The target is an acylphosphatase from the Terrabacteria group.

Target sequence: MKRRIVALVSGRVQGVGYRAFARKHAVELGLAGYAENLPDGRVEVVAEGPEDALEHFLHFLRQGPRLSRVESVEVQWSDPVGLEGFHVY

Starting minibinder sequence: SIENFSPEELKKLRNEYGLDYYLEFVEDFGKELAKEMSPEEIKEVVIDWRKLEKKNPEKYKKLMEEFKKEQ

Co-folded model of the target and the binder:
């Protein structure tokens, strides 16, 4: 069953390769969506796909790349809107 | 044709394969950290820091100092 998440990632998460990290794992898991730096210093990650793949993806989002320091990941689940590809903004 | 590259073509090829990004990253953060990161992560870091340096040089210097202290 396909689902959608919107994850708001807080911490030292911009300028650390976070969006590229997110895209790499999303592509590996077959997820569509995007990762975007927000003006307030957070990273917004939106992903659509199977619920089990999204749960696995959330594990990677909480880890982050080596240069990052992830302090929190706030997650909202919803119905998919039909996103295609995974983009970095 | 493809056997001979201009300086611009060589720069593009190095950027496409990530060598220039890798070398710039290592200069700032070191080889040990680079070994633990993907080429795309390294490229994104380098691009983001180039933008920050251009946009706000004083913030760039302060943040780079903080990151280097943590390494």
């Amino acid at each position: 069953m396909k689902r959608r998440i919107v994850a708001l990632v807080s911490g030292r998460v911009q300028g650390v390769g976070y969006r590229a990290f997110a895209r790499k794992h999303a592509v590996e898991l077959g997820l569509a969506g995007y990762a975007e730096n927000l003006p307030d210093g957070r990273v917004e990650v939106v992903a659509e796909g199977p619920e089990d793949a999204l749960e696995h993806f959330l594990h990677f989002l909480r880890q982050g790349p080596r240069l990052s320091r992830v302090e929190s990941v706030e997650v909202q689940w919803s119905d998919p809107v039909g996103l295609e590809g995974f983009h970095v903004y | 044709s493809i056997e001979n590259f201009s300086p611009e073509e060589l720069k593009k090829l190095r950027n496409e394969y990530g060598l220039d990004y890798y070398l710039e990253f290592v200069e700032d953060f070191g080889k040990e950290l680079a070994k633990e990161m993907s080429p795309e992560e390294i490229k994104e870091v380098v691009i983001d820091w180039r933008k920050l340096e251009k946009k706000n040089p004083e913030k760039y210097k302060k943040l780079m100092e903080e990151f280097k202290k943590e390494q």

All structures and outcomes here are computed predictions, not laboratory measurements.

## Trial 1

True or false: E44F/V45F strengthens binding to the target?

Prediction: False; binding gets far weaker, and the starting design remains the current lead. In binder helix 4, Glu44 forms a salt bridge with target Arg19 and hydrogen bonds with the backbone of target Tyr18, Arg19 and Ala20. Binder Val45 rests against target Val16 and Leu67. The variant cannot be placed reliably, plausibly because phenylalanine lacks glutamate's polar chemistry and needs more room than valine.

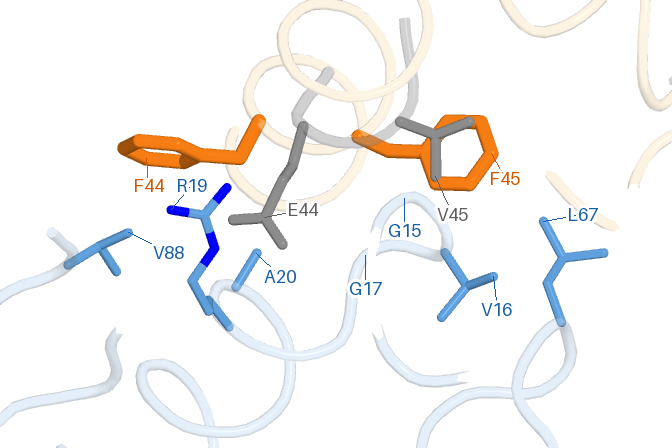
E44F/V45F near target Val16, Arg19 and Leu67, with old side chains gray, new ones orange and target residues blue. Only one of the repeated predictions is pictured each time, with dashes for its possible hydrogen bonds; some don't hold up in repeat predictions, and the text doesn't count them.

## Trial 2

Answer with up, down, or flat: how does P39A/W49L affect binding?

Prediction: Up, by a wide margin, making this the current lead. Both swaps sit in binder helix 4, where position 39 has no lasting target contact before or after. Trp49 hydrogen bonds to the backbone of target Gly15, which Leu49 only grazes. Elsewhere, binder Leu63 gains contact with target Arg12 and binder Glu66 forms a salt bridge to it, while binder Glu36 stops leaning on target Arg66. The binder may settle more favorably, but neither swap can be credited alone.

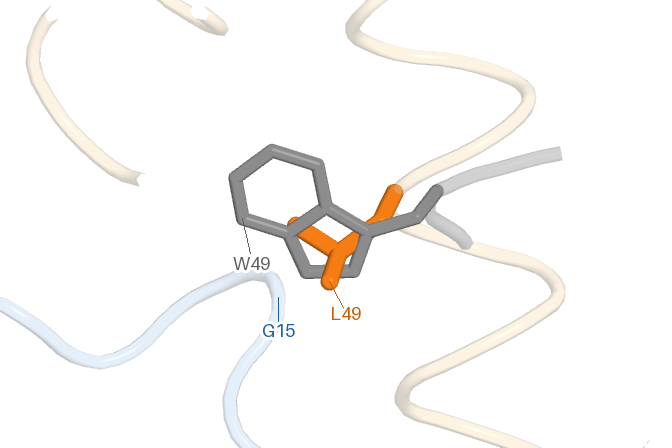
W49L beside target Gly15.

## Trial 3

What happens to binding if we go with E44N/E66H?

Prediction: It gets much weaker. In the current lead, Glu44 pairs with target Arg19, and Glu66 in helix 5 with target Arg12. No dependable complex emerges for the variant. Removing the negative charges likely undermines these pairings, and the shorter asparagine may reach the target backbone poorly.

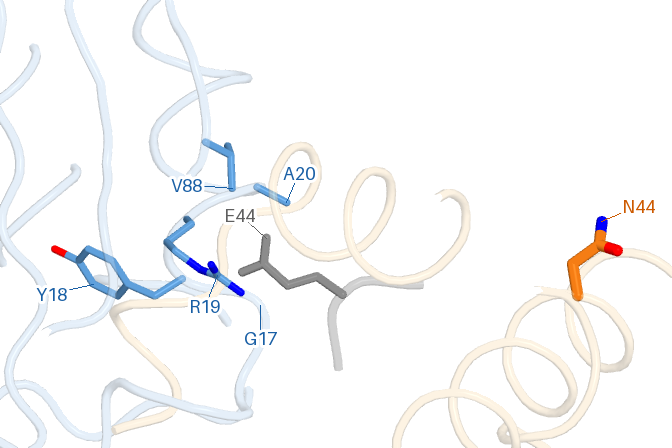
E44N, overlaid on the earlier design's pose, near target Tyr18, Arg19 and Ala20.

## Trial 4

Up, down, or flat: binding after F25Y/E70W?

Prediction: Down, sharply. Phe25 in binder helix 2 touches target Leu67, while Glu70 in binder helix 5 forms salt bridges with target Arg12 and Arg69. The variant's placement is uncertain. Tyrosine adds a hydroxyl near a hydrophobic contact and tryptophan removes a complementary charge, so either could be responsible.

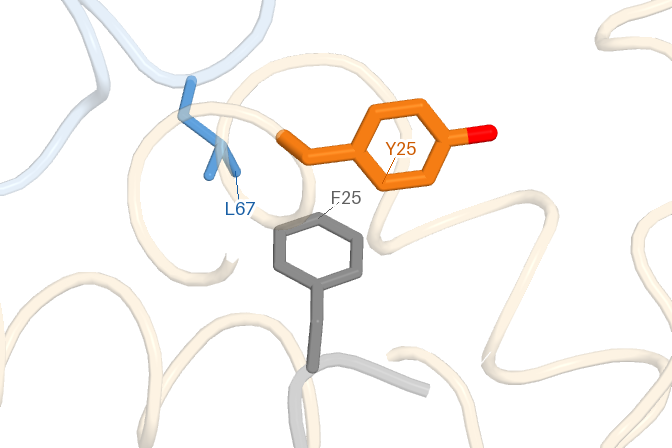
F25Y, overlaid on the earlier design's pose, beside target Leu67.

## Trial 5

What verdict describes the binding consequence of F67V/E70Y?

Prediction: Decline. The drop is large. Phe67 in binder helix 5 lies against target Arg12, Val16 and Leu67, a patch valine is probably too small to cover. Tyrosine cannot replace binder Glu70's salt bridges either. These reasons are inferred from the old contacts, since the variant has no trustworthy bound model.

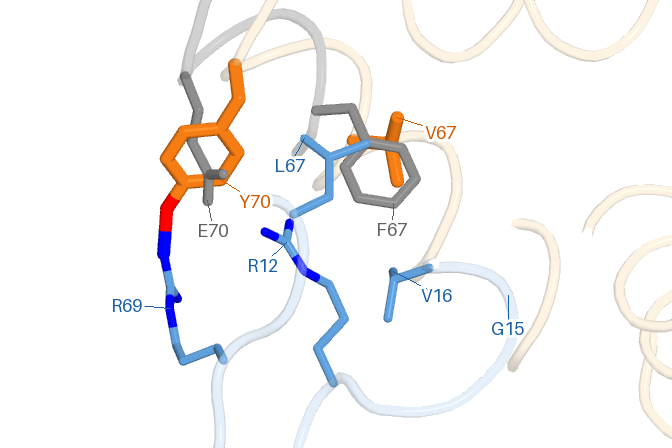
F67V/E70Y among target Arg12, Val16, Leu67 and Arg69.

## Trial 6

Is it true that D48L/L63F would leave binding unaffected?

Prediction: No, binding would drop steeply. Asp48 in binder helix 4 touches target Gly15 and pairs with target Arg19, while Leu63 in binder helix 5 meets target Arg12. How the variant would sit is unclear. Losing an acid beside the arginine may hurt, as may the bulk of the new ring.

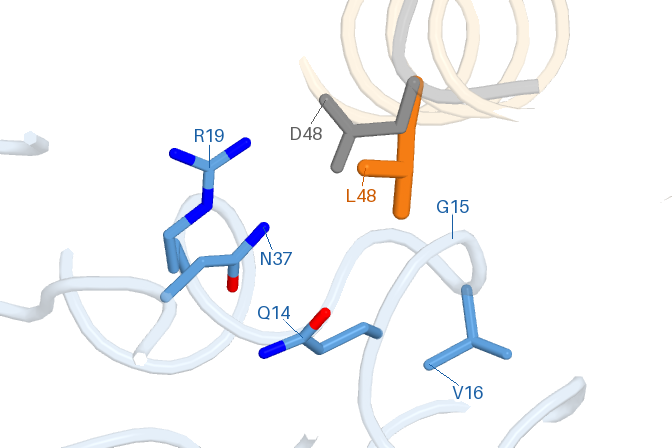
D48L, overlaid on the earlier design's pose, near target Gly15 and Arg19.

## Trial 7

True or false: P7D/L33V strengthens binding to the target?

Prediction: True, binding improves, and both swaps join the current lead. Position 7 in binder helix 1 has no lasting target contact either way. In binder helix 3, Val33 keeps leucine's contacts with target Arg66 and Leu67. Binder Glu36 and Met37 now also press against target Arg66, while binder Asp48 leaves target Gly15. The smaller valine may let its neighbors approach, though its effect cannot be separated from that of P7D.

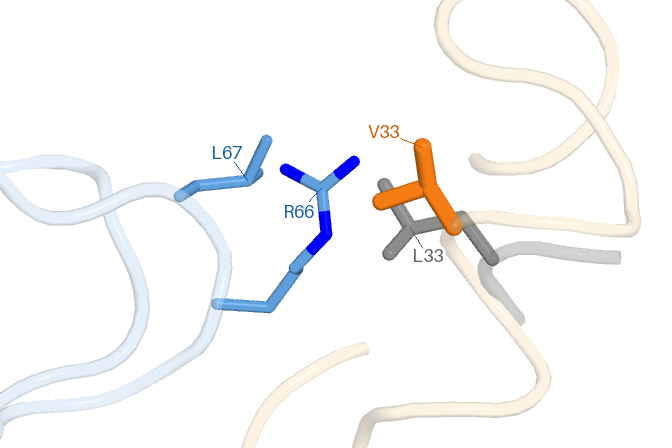
L33V beside target Arg66 and Leu67.

## Trial 8

Answer with up, down, or flat: how does V45I/E53K affect binding?

Prediction: Down. Binder Val45 touches target Val16 and Leu67, whereas Ile45 touches target Val16 and Gly17. A salt bridge from binder Glu41 to target Lys24 also disappears, so the extra bulk may nudge helix 4. Position 53 on that helix has no lasting target contact with either residue, though its charge reversal could still matter near a positive surface.

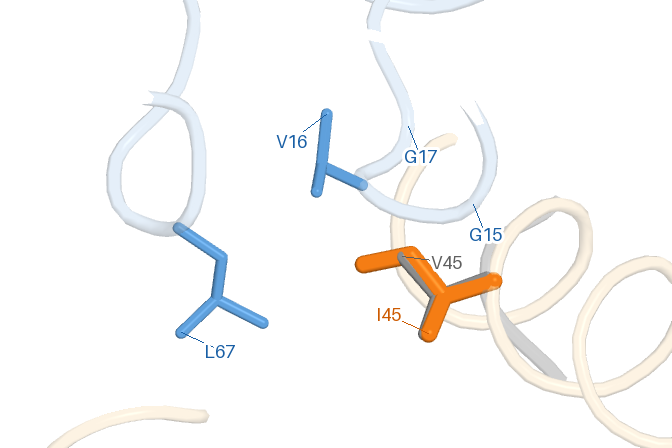
V45I near target Val16, Gly17 and Leu67.

## Trial 9

What happens to binding if we go with L49R/F67Y?

Prediction: Binding gets weaker. Binder Arg49 gains a hydrogen bond to the backbone of target Gly15, which leucine only brushes. However, binder Tyr67 keeps target Leu67 while giving up phenylalanine's contacts with target Arg12 and Val16, and binder Glu66 loses its salt bridge. The added hydroxyl may suit this patch poorly, outweighing the new bond.

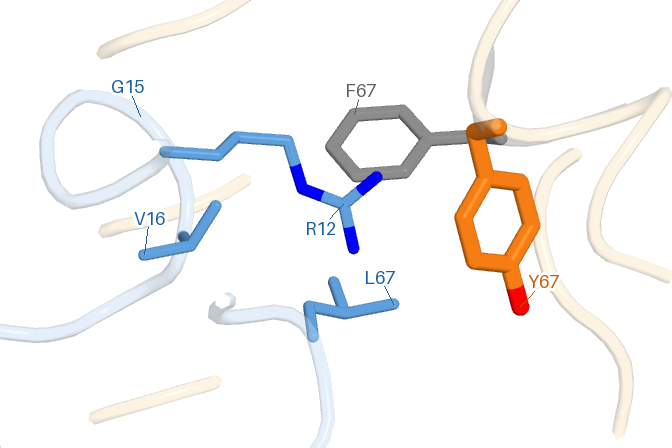
F67Y near target Arg12, Val16 and Leu67.

## Trial 10

Up, down, or flat: binding after F25Y/F67E?

Prediction: Down, a long way. Both binder phenylalanines contact target Leu67 in the current lead, and the variant finds no well-defined position. Putting a hydroxyl and a charge around that leucine probably spoils its hydrophobic surroundings. F25Y again comes with a partner, so its own cost is unknown.

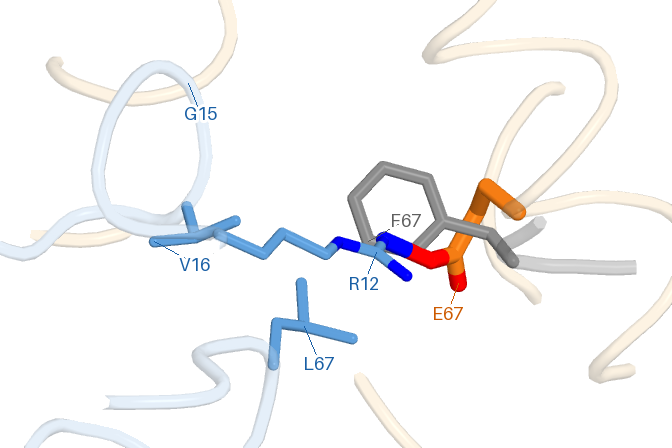
F67E near target Arg12, Val16 and Leu67.

## Trial 11

What does E36D/E44D mean for binding?

Prediction: Decline. It is severe, although both swaps preserve charge. In binder helix 3, Asp36 keeps the salt bridge to target Arg66 but no longer lies against it. Binder Asp44 still pairs with target Arg19 and bonds to the backbone of target Ala20, but loses the backbone bonds to target Tyr18 and Arg19. Aspartate is one carbon shorter than glutamate, suggesting that reach matters alongside charge.

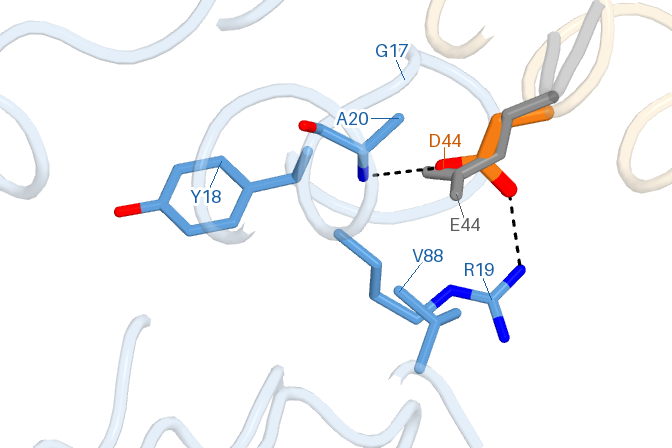
E44D beside target Gly17, Tyr18, Arg19 and Ala20.

## Trial 12

Is it true that E41D/E70Y would leave binding unaffected?

Prediction: No, binding would drop greatly. Glu41 in binder helix 4 lies along target Ala20 and Phe21 and pairs with target Lys24. The variant's contacts cannot be read with confidence. Aspartate offers less surface there, and tyrosine removes the binder charge facing target Arg12 and Arg69, a plausible cost shared with the earlier Glu70 swaps.

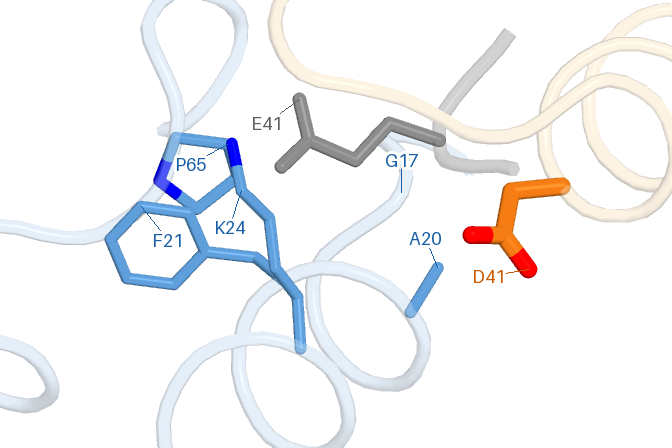
E41D near target Ala20, Phe21 and Lys24.

## Trial 13

What happens to binding if we go with E44L/E70N?

Prediction: It weakens dramatically, and no convincing bound arrangement appears. Leucine's side chain cannot reproduce binder Glu44's hydrogen bonds or its salt bridge to target Arg19. Asparagine is polar but neutral, so it is probably a poor substitute for binder Glu70 between target Arg12 and Arg69.

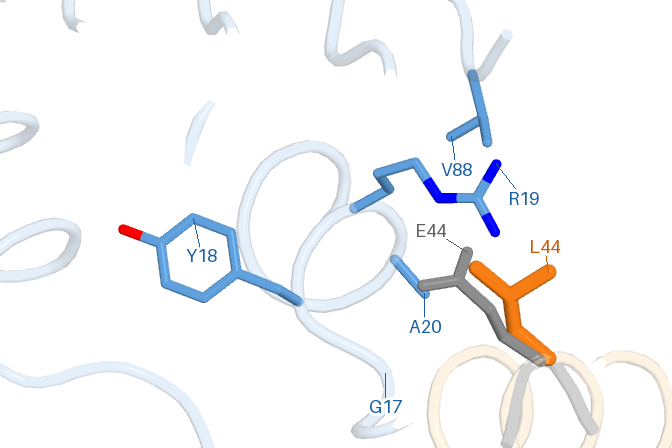
E44L beside target Tyr18, Arg19 and Ala20.

## Trial 14

Up, down, or flat: binding after E36K/E41D?

Prediction: Down, heavily. Binder Lys36 still touches target Arg66, but a backbone hydrogen bond replaces the salt bridge. Binder Asp41 loses target Ala20 and Phe21 and scarcely reaches target Lys24. Binder Asp48 gains backbone bonds to target Gly15 and Val16, while binder Glu44 loses its bond to target Tyr18. Repulsion between lysine and arginine may contribute, together with the shifted contacts of helix 4.

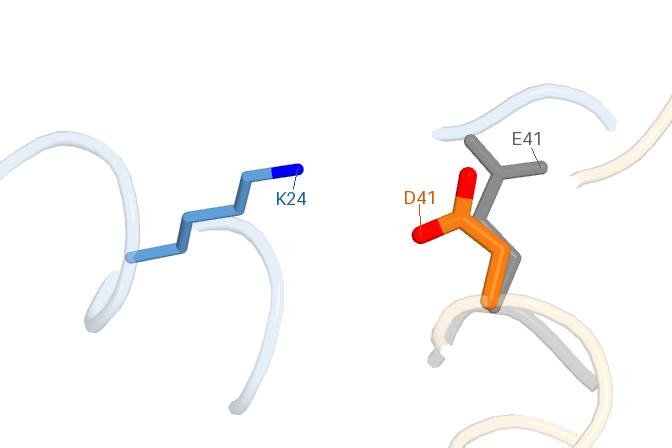
E41D beside target Lys24, with the old binder overlaid on the new pose.

## Trial 15

What verdict describes the binding consequence of E36W/S38W?

Prediction: Decline. The loss is large. Binder Glu36 pairs with target Arg66, while Ser38, in the following binder loop, only skims target Lys24. The variant has no reliable placement. The tryptophans remove a favorable charge and may be too bulky for this stretch.

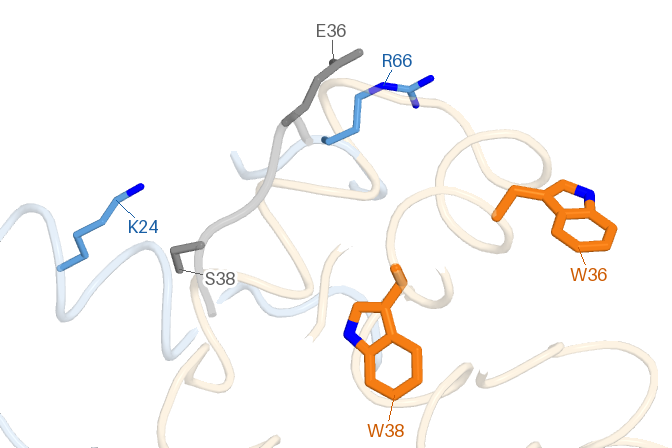
E36W/S38W, overlaid on the earlier design's pose, near target Lys24 and Arg66.

## Trial 16

Is it true that E36D/E44Q would leave binding unaffected?

Prediction: No, binding would fall sharply. This time binder Asp36 retains both its close contact and its salt bridge with target Arg66. Binder Gln44 still rests on target Gly17, Arg19 and Ala20, but loses the salt bridge to Arg19 and the backbone bond to target Tyr18. Glutamine has glutamate's length without its charge, which points to the charge at binder position 44, although the swap is not tested alone.

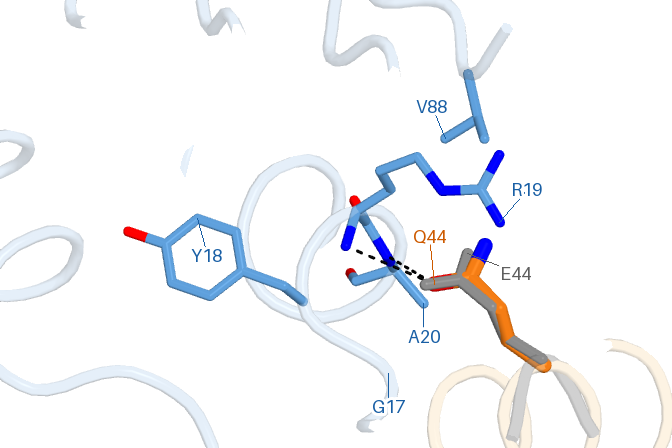
E44Q beside target Gly17, Tyr18, Arg19 and Ala20.

## Trial 17

True or false: S38D/E41L strengthens binding to the target?

Prediction: False; binding gets much weaker. The salt bridge to target Lys24 passes from binder Glu41 to Asp38, and binder Leu41 touches only target Phe21. New hydrogen bonds reach target Gln14 and Gly17, but binder Met37 leaves target Leu67, and binder Glu44 loses its hold on target Gly17 and Tyr18. Moving the acid may pull these neighbors out of position.

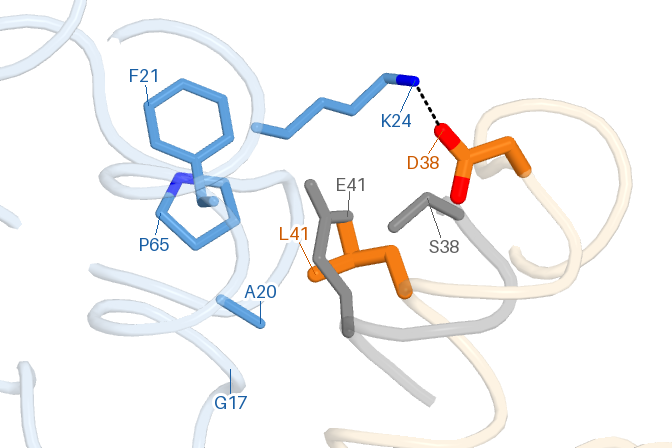
S38D/E41L near target Ala20, Phe21 and Lys24.

## Trial 18

Answer with up, down, or flat: how does E41D/L49N affect binding?

Prediction: Flat, or nearly so, and the current lead stays. Binder Asp41 keeps the salt bridge to target Lys24 but loses target Ala20 and Phe21, and binder Glu36, Met37 and Glu44 shed some packing. Meanwhile, binder Asn49 hydrogen bonds to the backbone of target Gly15, and binder Asp48 to that of target Gly15 and Val16. Gains and losses may cancel, so E41D appears tolerable in some combinations.

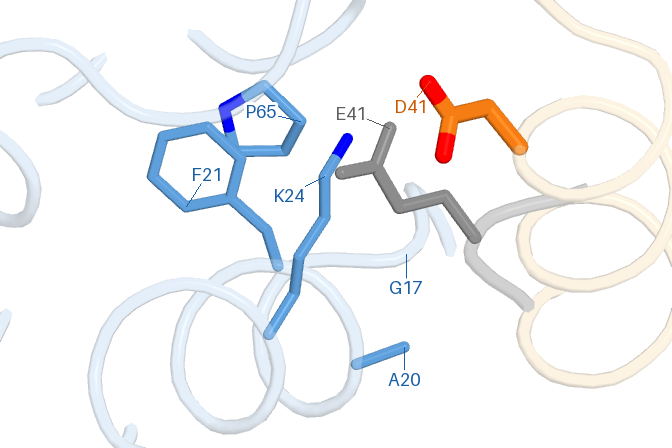
E41D near target Ala20, Phe21 and Lys24.

## The resulting design

The best design overall comes from trial 7 and carries P7D/L33V/P39A/W49L. It is predicted to bind far better than the start, and its interface is modelled with confidence.

Final sequence: SIENFSDEELKKLRNEYGLDYYLEFVEDFGKEVAKEMSAEEIKEVVIDLRKLEKKNPEKYKKLMEEFKKEQ

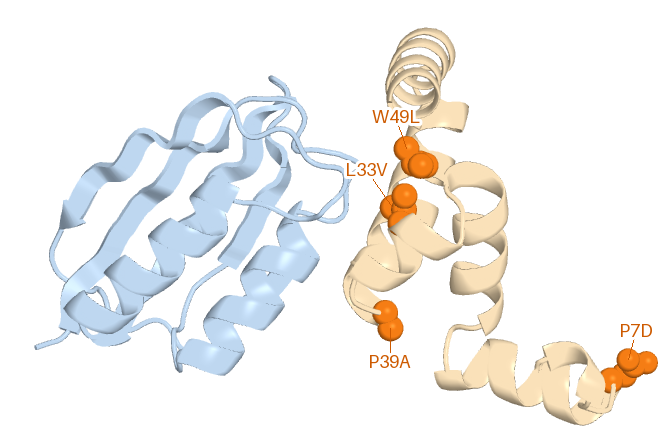
The whole final complex, with the target pale blue, the binder pale orange and side chains that differ from the start as orange spheres.

## What does this target want from a binder?

The predictions favor acids facing the target's positive residues. Binder Glu44 stands out, apparently needing both its length and its charge to engage target Arg19 and the backbone from Tyr18 to Ala20. Binder Glu70 pairs with target Arg12 and Arg69, and binder Glu36 with target Arg66. Every variant replacing one of these glutamates fares far worse, though always with a second swap present. Binder Glu41, Asp48 and Glu66 add salt bridges to target Lys24, Arg19 and Arg12, respectively.

They also favor hydrophobic cover for target Leu67, supplied by binder Phe25, Phe29, Val33, Met37, Val45 and Phe67, with the last two also meeting target Val16. Smaller hydrophobic residues at binder positions 33 and 49 accompany the gains, and a hydrogen bond from position 49 appears dispensable.

The predictions argue against shortening, neutralizing or reversing the key glutamates, adding polar groups around target Leu67, shrinking binder Phe67 or enlarging binder Val45.